Scientist: The target is an HTH hxlR-type domain-containing protein from Actinomycetes: MSGTNTDVPAVIAHELPNPVPHDELAACPVTDLFRRIGDKWSMLVVIMLGKRPYRYNELHRSIEGVSQRMLTRTLRTLEEDGLVRREVFPSVPPSVEYSLTPLGVSLLEPLSALAEWAVKNATSAVPTR

The starting minibinder is: SNRAEAERVADEAIASLIESLRRVVEANGYDPELLRNYRRLKRKLKAAREFLVEIAVPALEAQ

In silico complex, binder last:
């Protein structure tokens, strides 16, 4: 049971539109943290893969404004850091699916806590209507 | 103050991220590949702390 249910929807997954607007990511402190780990797309990719595995084209279509070159680089960095696993299916043409490793999954809860803090502090400064 | 709060949140978040990663490595018997990934990620997270604080403080103060 626990291995089949990654509860990303606590804060991050439920609050992110699909596709995610680029401007909201630029203002979030969690995005800036991920710029140091990889690039500005790294946090969003980790969050999306926390919901379920994705094929490359699904990820690309789900993230507004990301180029194929940038998404490919982001996924490689996450894979090199051990946060993302890539699987190649030997079909014609070959298809590639991405998912979180146990290291990647371990980041979801603390990232949700940081995102909650960021939303709370941004909201207190600029009242939402 | 907003600066002190931003520093506290950044420090706690980074420590929490590092601890979550460490627990996975410990649970897997310190597998050499996992340990290498953990060490790399730990360095990146610690380096990001000051950047996170520097960005967050002005944003909180502009509120």
């Amino acid at each position: 049971m626990s291995g089949t249910n990654t509860d990303v929807p606590a804060v991050i997954a439920h609050e992110l539109p699909n596709p995610v607007p680029h401007d909201e990511l630029a203002a979030c402190p969690v995005t800036d943290l991920f710029r140091r780990i990889g690039d500005k797309w790294s946090m969003l990719v980790v969050i999306m893969l926390g919901k379920r595995p994705y094929r490359y084209n699904e990820l690309h279509r789900s993230i507004e404004g990301v180029s194929q070159r940038m998404l490919t680089r982001t996924l490689r960095t996450l894979e090199e850091d051990g946060l993302v696993r890539r699987e190649v299916f030997p079909s014609v043409p070959p298809s590639v699916e991405y998912s979180l490793t146990p290291l990647g999954v371990s980041l979801l809860e603390p990232l949700s806590a940081l995102a909650e803090w960021a939303v709370k502090n941004a909201t207190s400064a600029v009242p939402t209507r | 103050s907003n600066r002190a709060e931003a520093e506290r949140v950044a420090d706690e978040a980074i420590a929490s991220l590092i601890e979550s990663l460490r627990r996975v490595v410990e649970a897997n018997g310190y597998d050499p590949e996992l340990l290498r990934n953990y060490r790399r990620l730990k360095r990146k997270l610690k380096a990001a702390r000051e950047f996170l604080v520097e960005i967050a403080v002005p944003a909180l103060e502009a509120q």

Colleague: The structures and the effect of every substitution are computed predictions, not measurements.

Scientist: What happens to affinity when A48D+I55K is introduced into the binder?

Colleague: Predicted affinity falls. On the binder's second helix, A48 rests against target L33 and R36, and I55 against target D32. With both positions charged, the binder cannot be placed reliably. Either substitution could be responsible, and the starting design remains the baseline.

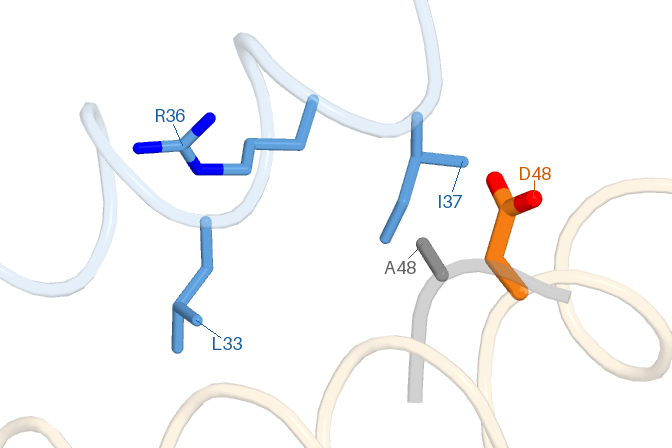
Binder A48D, with the old side chain gray, the new one orange, and target L33, R36 and I37 blue. Dashes in these pictures mark polar contacts in a single prediction; the text goes by what most predictions agree on, which may be fewer bonds.

Scientist: Does L17N+Q63L leave binding unchanged?

Colleague: No, predicted binding goes down. L17, on the binder's first helix, nestles against target L107, P110 and L111, while binder Q63 only grazes target N121. The variant's placement is uncertain. Polar asparagine in that greasy patch is the likelier cause, though this step doesn't isolate it.

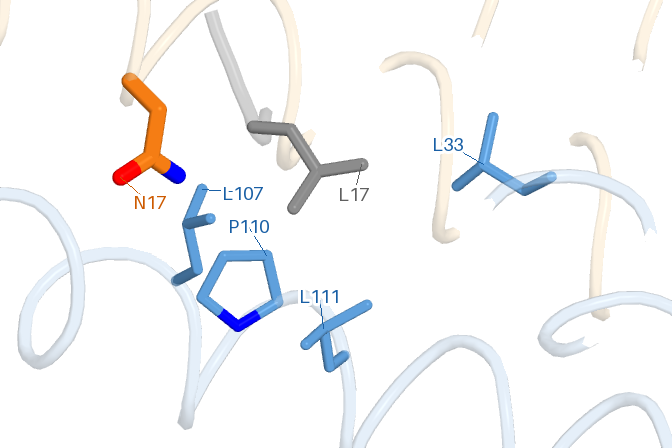
Binder L17N overlaid on the earlier pose, with target L33, L107, P110 and L111.

Scientist: Is A13S beneficial, detrimental or neutral?

Colleague: Detrimental, as modelled. Binder A13 lies against target L114, and with serine no clear binding arrangement emerges. The added hydroxyl probably suits that nonpolar contact poorly.

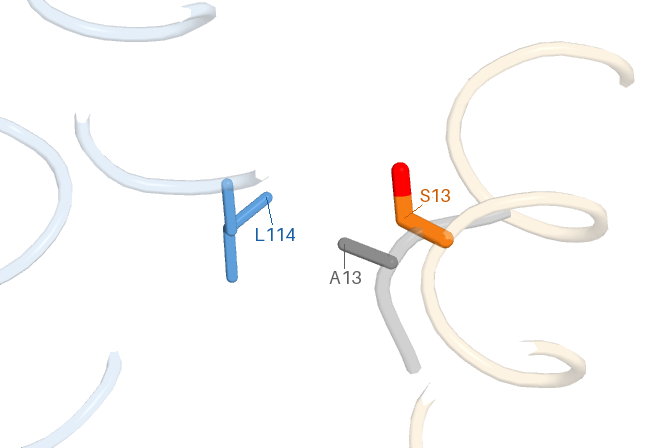
Binder A13S with target L114.

Scientist: Any binding penalty from L45F?

Colleague: None; it's a large predicted bonus. On the binder's second helix, leucine touches target L33 and I37, whereas phenylalanine touches I37 and L107. The larger ring plausibly fills this hydrophobic space more fully. L45F joins the baseline.

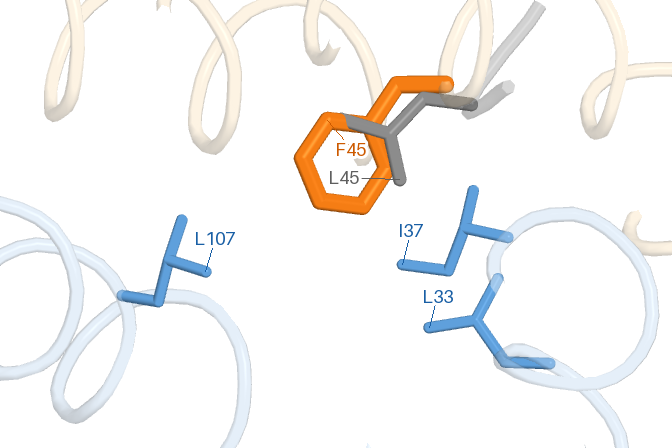
Binder L45F with target L33, I37 and L107.

Scientist: Does the binder bind better with I55V+Q63N?

Colleague: No, it's predicted to bind worse. In the current baseline, binder I55 touches target P29; valine touches both P29 and D32. At the binder's tip, asparagine keeps glutamine's hydrogen bond to target N121. Both side chains shorten, but the contacts don't explain the loss.

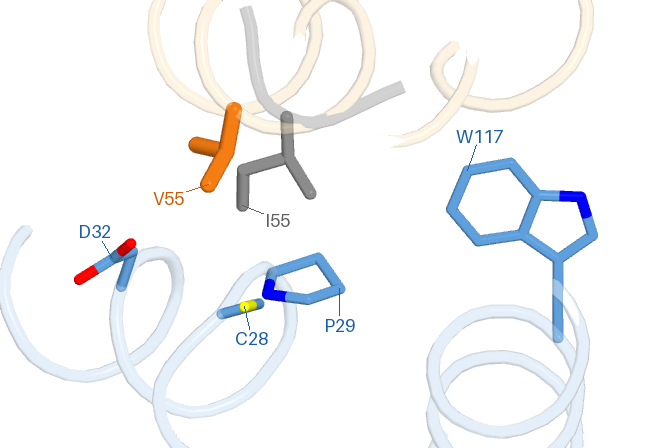
Binder I55V with target C28, P29, D32 and W117.

Scientist: What happens to affinity with K44H?

Colleague: Predicted affinity falls sharply. K44, on the binder's second helix, leans on target I37 and forms a salt bridge with target D81. Histidine leaves the binder without a dependable position, perhaps because it is shorter and mostly uncharged.

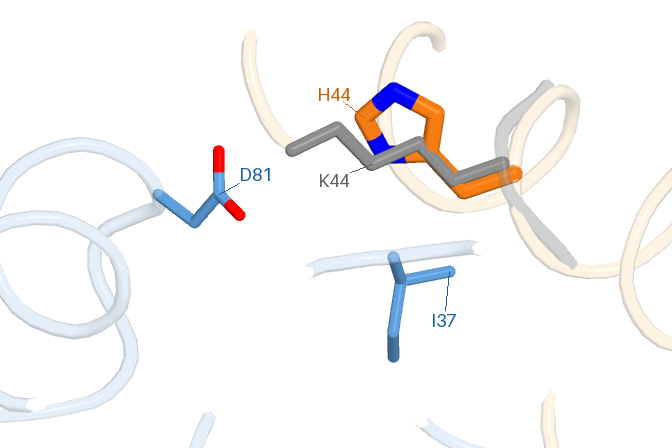
Binder K44H overlaid on the earlier pose, with target I37 and D81.

Scientist: Does K44N leave binding unchanged?

Colleague: No, computed binding drops steeply, and the placement is again unresolved. Asparagine can hydrogen bond, but lacks lysine's positive charge for target D81 and its long hydrocarbon stem for target I37. Both replacements suggest that reach, charge or both matter here.

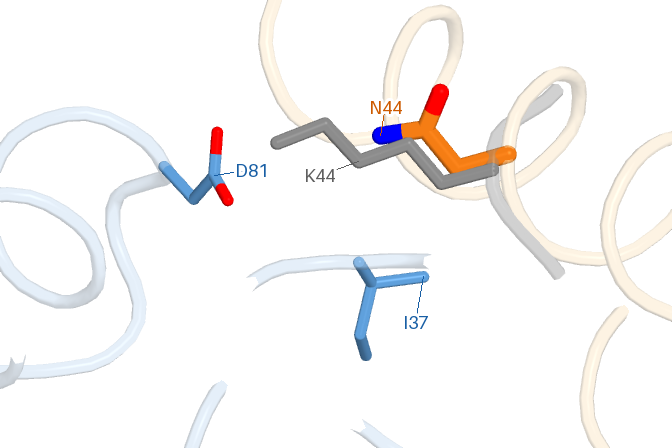
Binder K44N overlaid on the earlier pose, with target I37 and D81.

Scientist: Which label fits F45D: beneficial, detrimental or neutral?

Colleague: Strongly detrimental in the prediction. The ring against target I37 and L107 gives way to a small carboxylate, and no trustworthy complex results. Burying a charge among those hydrophobic side chains would probably be costly.

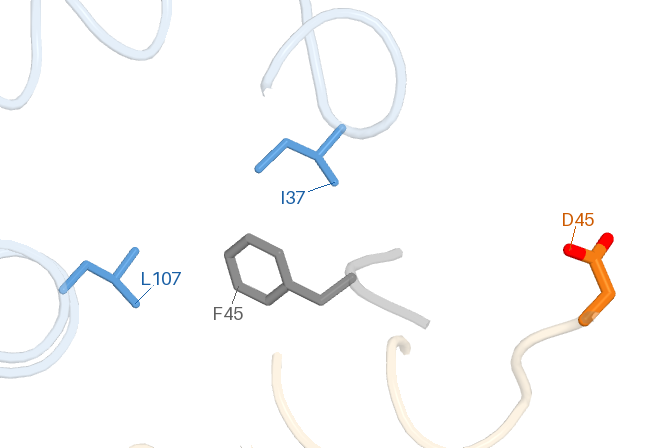
Binder F45D overlaid on the earlier pose, with target I37 and L107.

Scientist: Any binding penalty from V24W+E54R?

Colleague: Yes, a large predicted penalty. Binder V24 sits against target P102 and L103, while binder E54 has no consistent partner. It's unclear where the variant docks. Tryptophan may be too bulky, or the charge reversal may hurt; this step can't separate them.

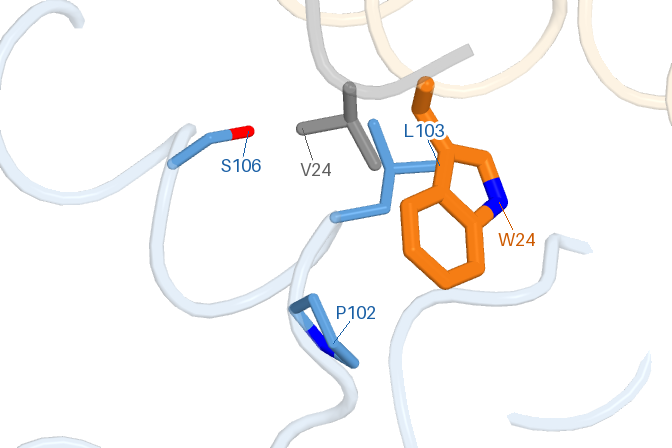
Binder V24W with target P102, L103 and S106.

Scientist: Is binding better with A59N+A62V?

Colleague: No, worse, as modelled. Both alanines, near the end of the binder's second helix, just brush target A125, and neither replacement holds a lasting contact. Losing such faint touches doesn't clearly account for the decline.

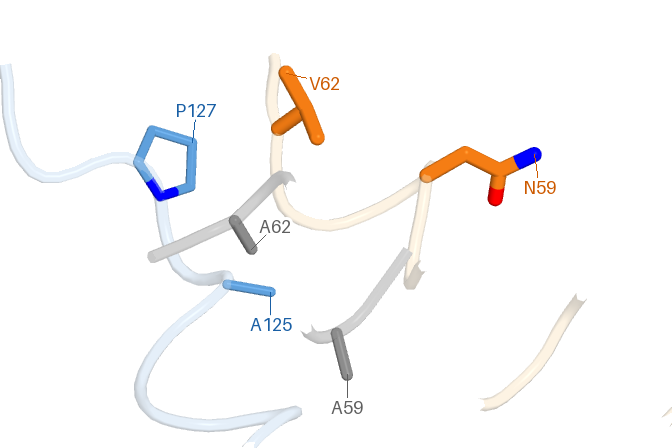
Binder A59N+A62V, with the old binder overlaid on the new pose, and target A125 and P127.

Scientist: What does L34V do to affinity?

Colleague: Predicted affinity holds steady. Leucine and valine both reach target L103 from the binder's second helix, so the smaller hydrophobic side chain seems sufficient. The baseline keeps leucine.

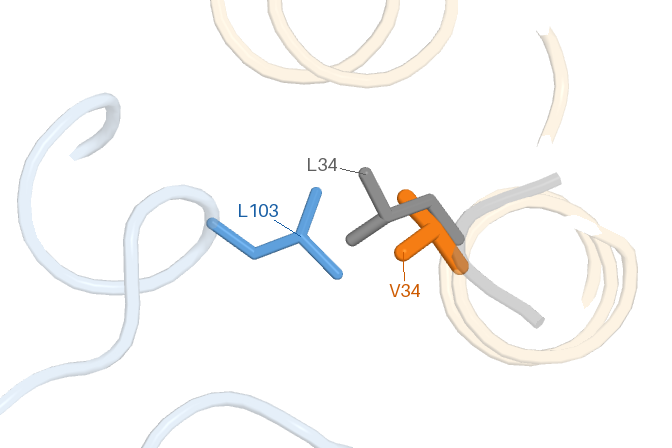
Binder L34V with target L103.

Scientist: Does R40N leave binding unchanged?

Colleague: Yes, predicted binding is about the same. Binder R40 forms a salt bridge with target D81 and a hydrogen bond to the backbone of target E80; asparagine keeps neither. They appear dispensable, possibly because binder K44 also pairs with D81. Arginine stays in the baseline.

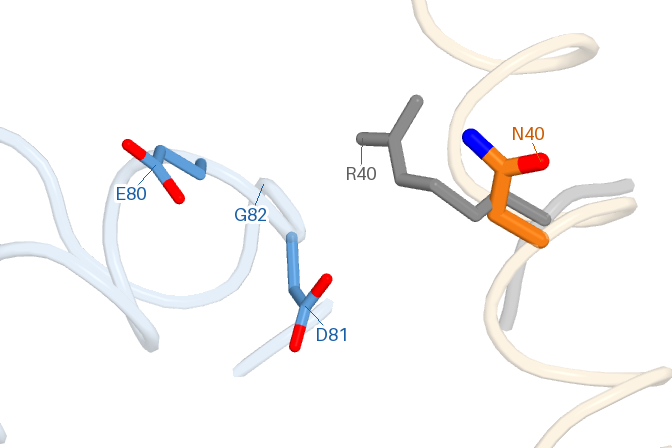
Binder R40N with target E80, D81 and G82.

Scientist: Would you call L52F beneficial, detrimental or neutral?

Colleague: Detrimental to predicted binding. On the binder's second helix, leucine contacts target L33 and L114. Phenylalanine keeps L114 but trades L33 for target W117, while binder A48 picks up L33. The ring may fit this space less well, despite being hydrophobic.

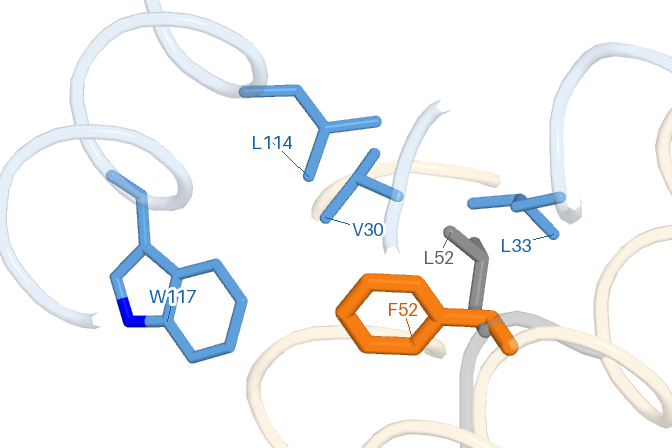
Binder L52F with target V30, L33, L114 and W117.

Scientist: Any penalty from V9I?

Colleague: None predicted, and no bonus either. Both side chains lie against target W117 from the binder's first helix, so the extra carbon seems to add little. The baseline retains valine.

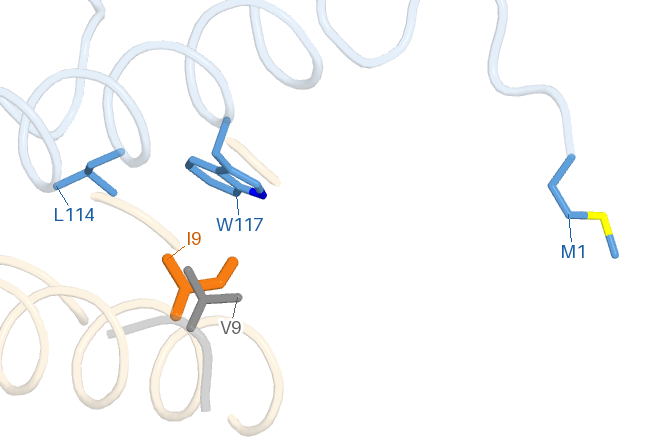
Binder V9I with target M1, L114 and W117.

Scientist: Does the binder bind better with A59I?

Colleague: Yes, predicted binding improves. Alanine only skims target A125, whereas isoleucine reaches target P29, W117, A118 and N121. Binder Q63 also settles against N121. A larger, branched hydrophobic side chain apparently fills space that alanine leaves open. A59I is carried forward.

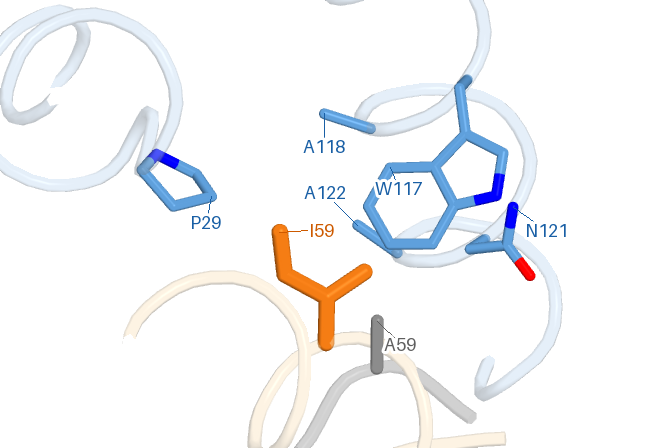
Binder A59I with target P29, W117, A118, N121 and A122.

Scientist: What happens to affinity with F51D+I55A?

Colleague: Computed affinity rises. Binder F51 lies across target D32, L33, R35 and R36; aspartate concentrates on R36, touching it and making a backbone hydrogen bond. Binder position 55 shifts from target P29 and D32 to L33 and R36. Elsewhere, binder L17 and L52 gain target I37, and binder I59 gains target L33. Binder K44 loses its packing and backbone hydrogen bond with I37, and binder A48 loses R36.

An acidic side chain should suit the nearby arginine, and smaller residues may let the helix reseat, but neither substitution can be credited alone. Both enter the baseline.

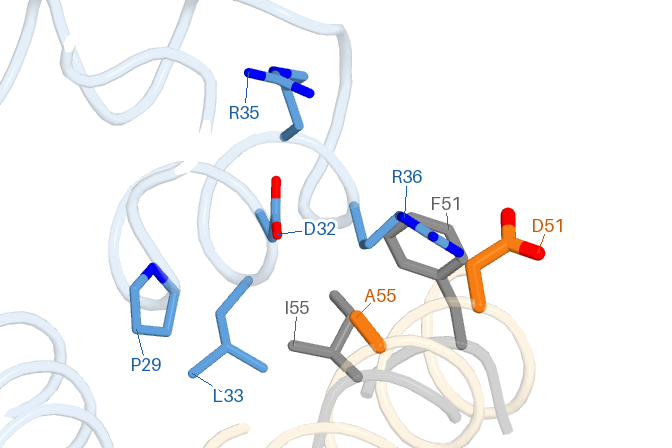
Binder F51D+I55A with target P29, D32, L33, R35 and R36.

Scientist: Does F45H leave binding unchanged?

Colleague: No, predicted binding goes far down. Histidine keeps the contact with target I37 but loses target L107. Alongside the leucine and aspartate variants, this suggests the position needs both size and hydrophobicity, which a smaller, polar ring doesn't supply.

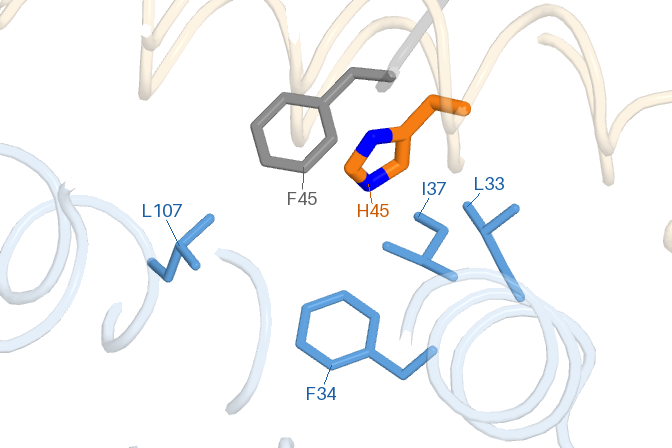
Binder F45H with target L33, F34, I37 and L107.

Scientist: Choose a label for L21F: beneficial, detrimental or neutral.

Colleague: Detrimental, by prediction. Either residue on the binder's first helix contacts target L103 and L107. With phenylalanine, binder L41 gains L103, but binder D51 loses its backbone hydrogen bond to target R36. The added bulk may nudge the binder enough to disturb a distant contact. Leucine stays.

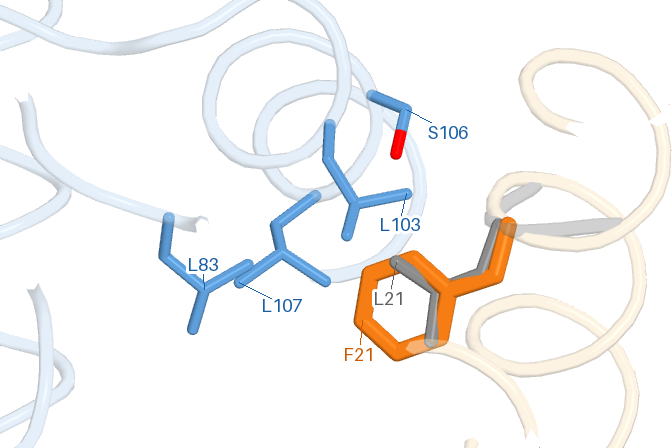
Binder L21F with target L83, L103, S106 and L107.

Scientist: Which design comes out best overall?

Colleague: The one carrying L45F+F51D+I55A+A59I, predicted to bind far better than the start, with a confidently modelled interface: SNRAEAERVADEAIASLIESLRRVVEANGYDPELLRNYRRLKRKFKAAREDLVEAAVPILEAQ

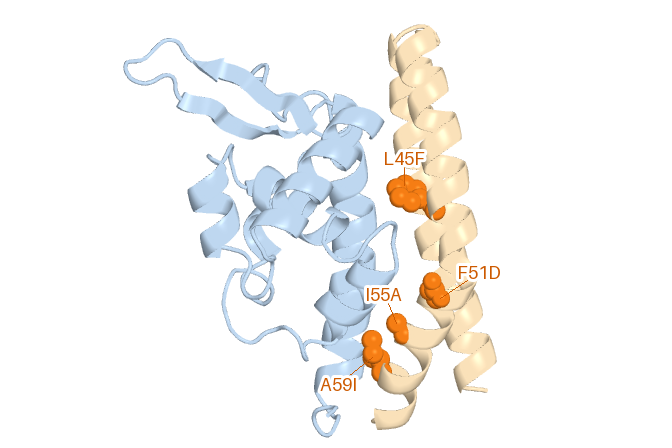
The final complex, with the target pale blue, the binder pale orange, and side chains that differ from the start as orange spheres.

Scientist: What does this target want from a binder?

Colleague: The predictions favor a closely fitted hydrophobic face across both helices. On the binder's first helix, that means small A13 against target L114, and leucines at 17 and 21 around target L107. Binder V24 covers target P102 and L103, though it and binder L17 are only changed in pairs. On the second helix, they favor phenylalanine at 45 spanning target I37 and L107, leucine at 52 against target L33 and I37, and isoleucine at 59 reaching target P29 and W117.

Around that face, they favor lysine at binder 44 paired with target D81, and binder D51 and A55 together beside target R36, which also forms a salt bridge with binder E54 in the final design. Binder positions 9, 34 and 40 tolerate the substitutions tried. The predictions disfavor polar side chains at binder 13 and 45, shorter neutral ones at 44, and phenylalanine at 21 or 52.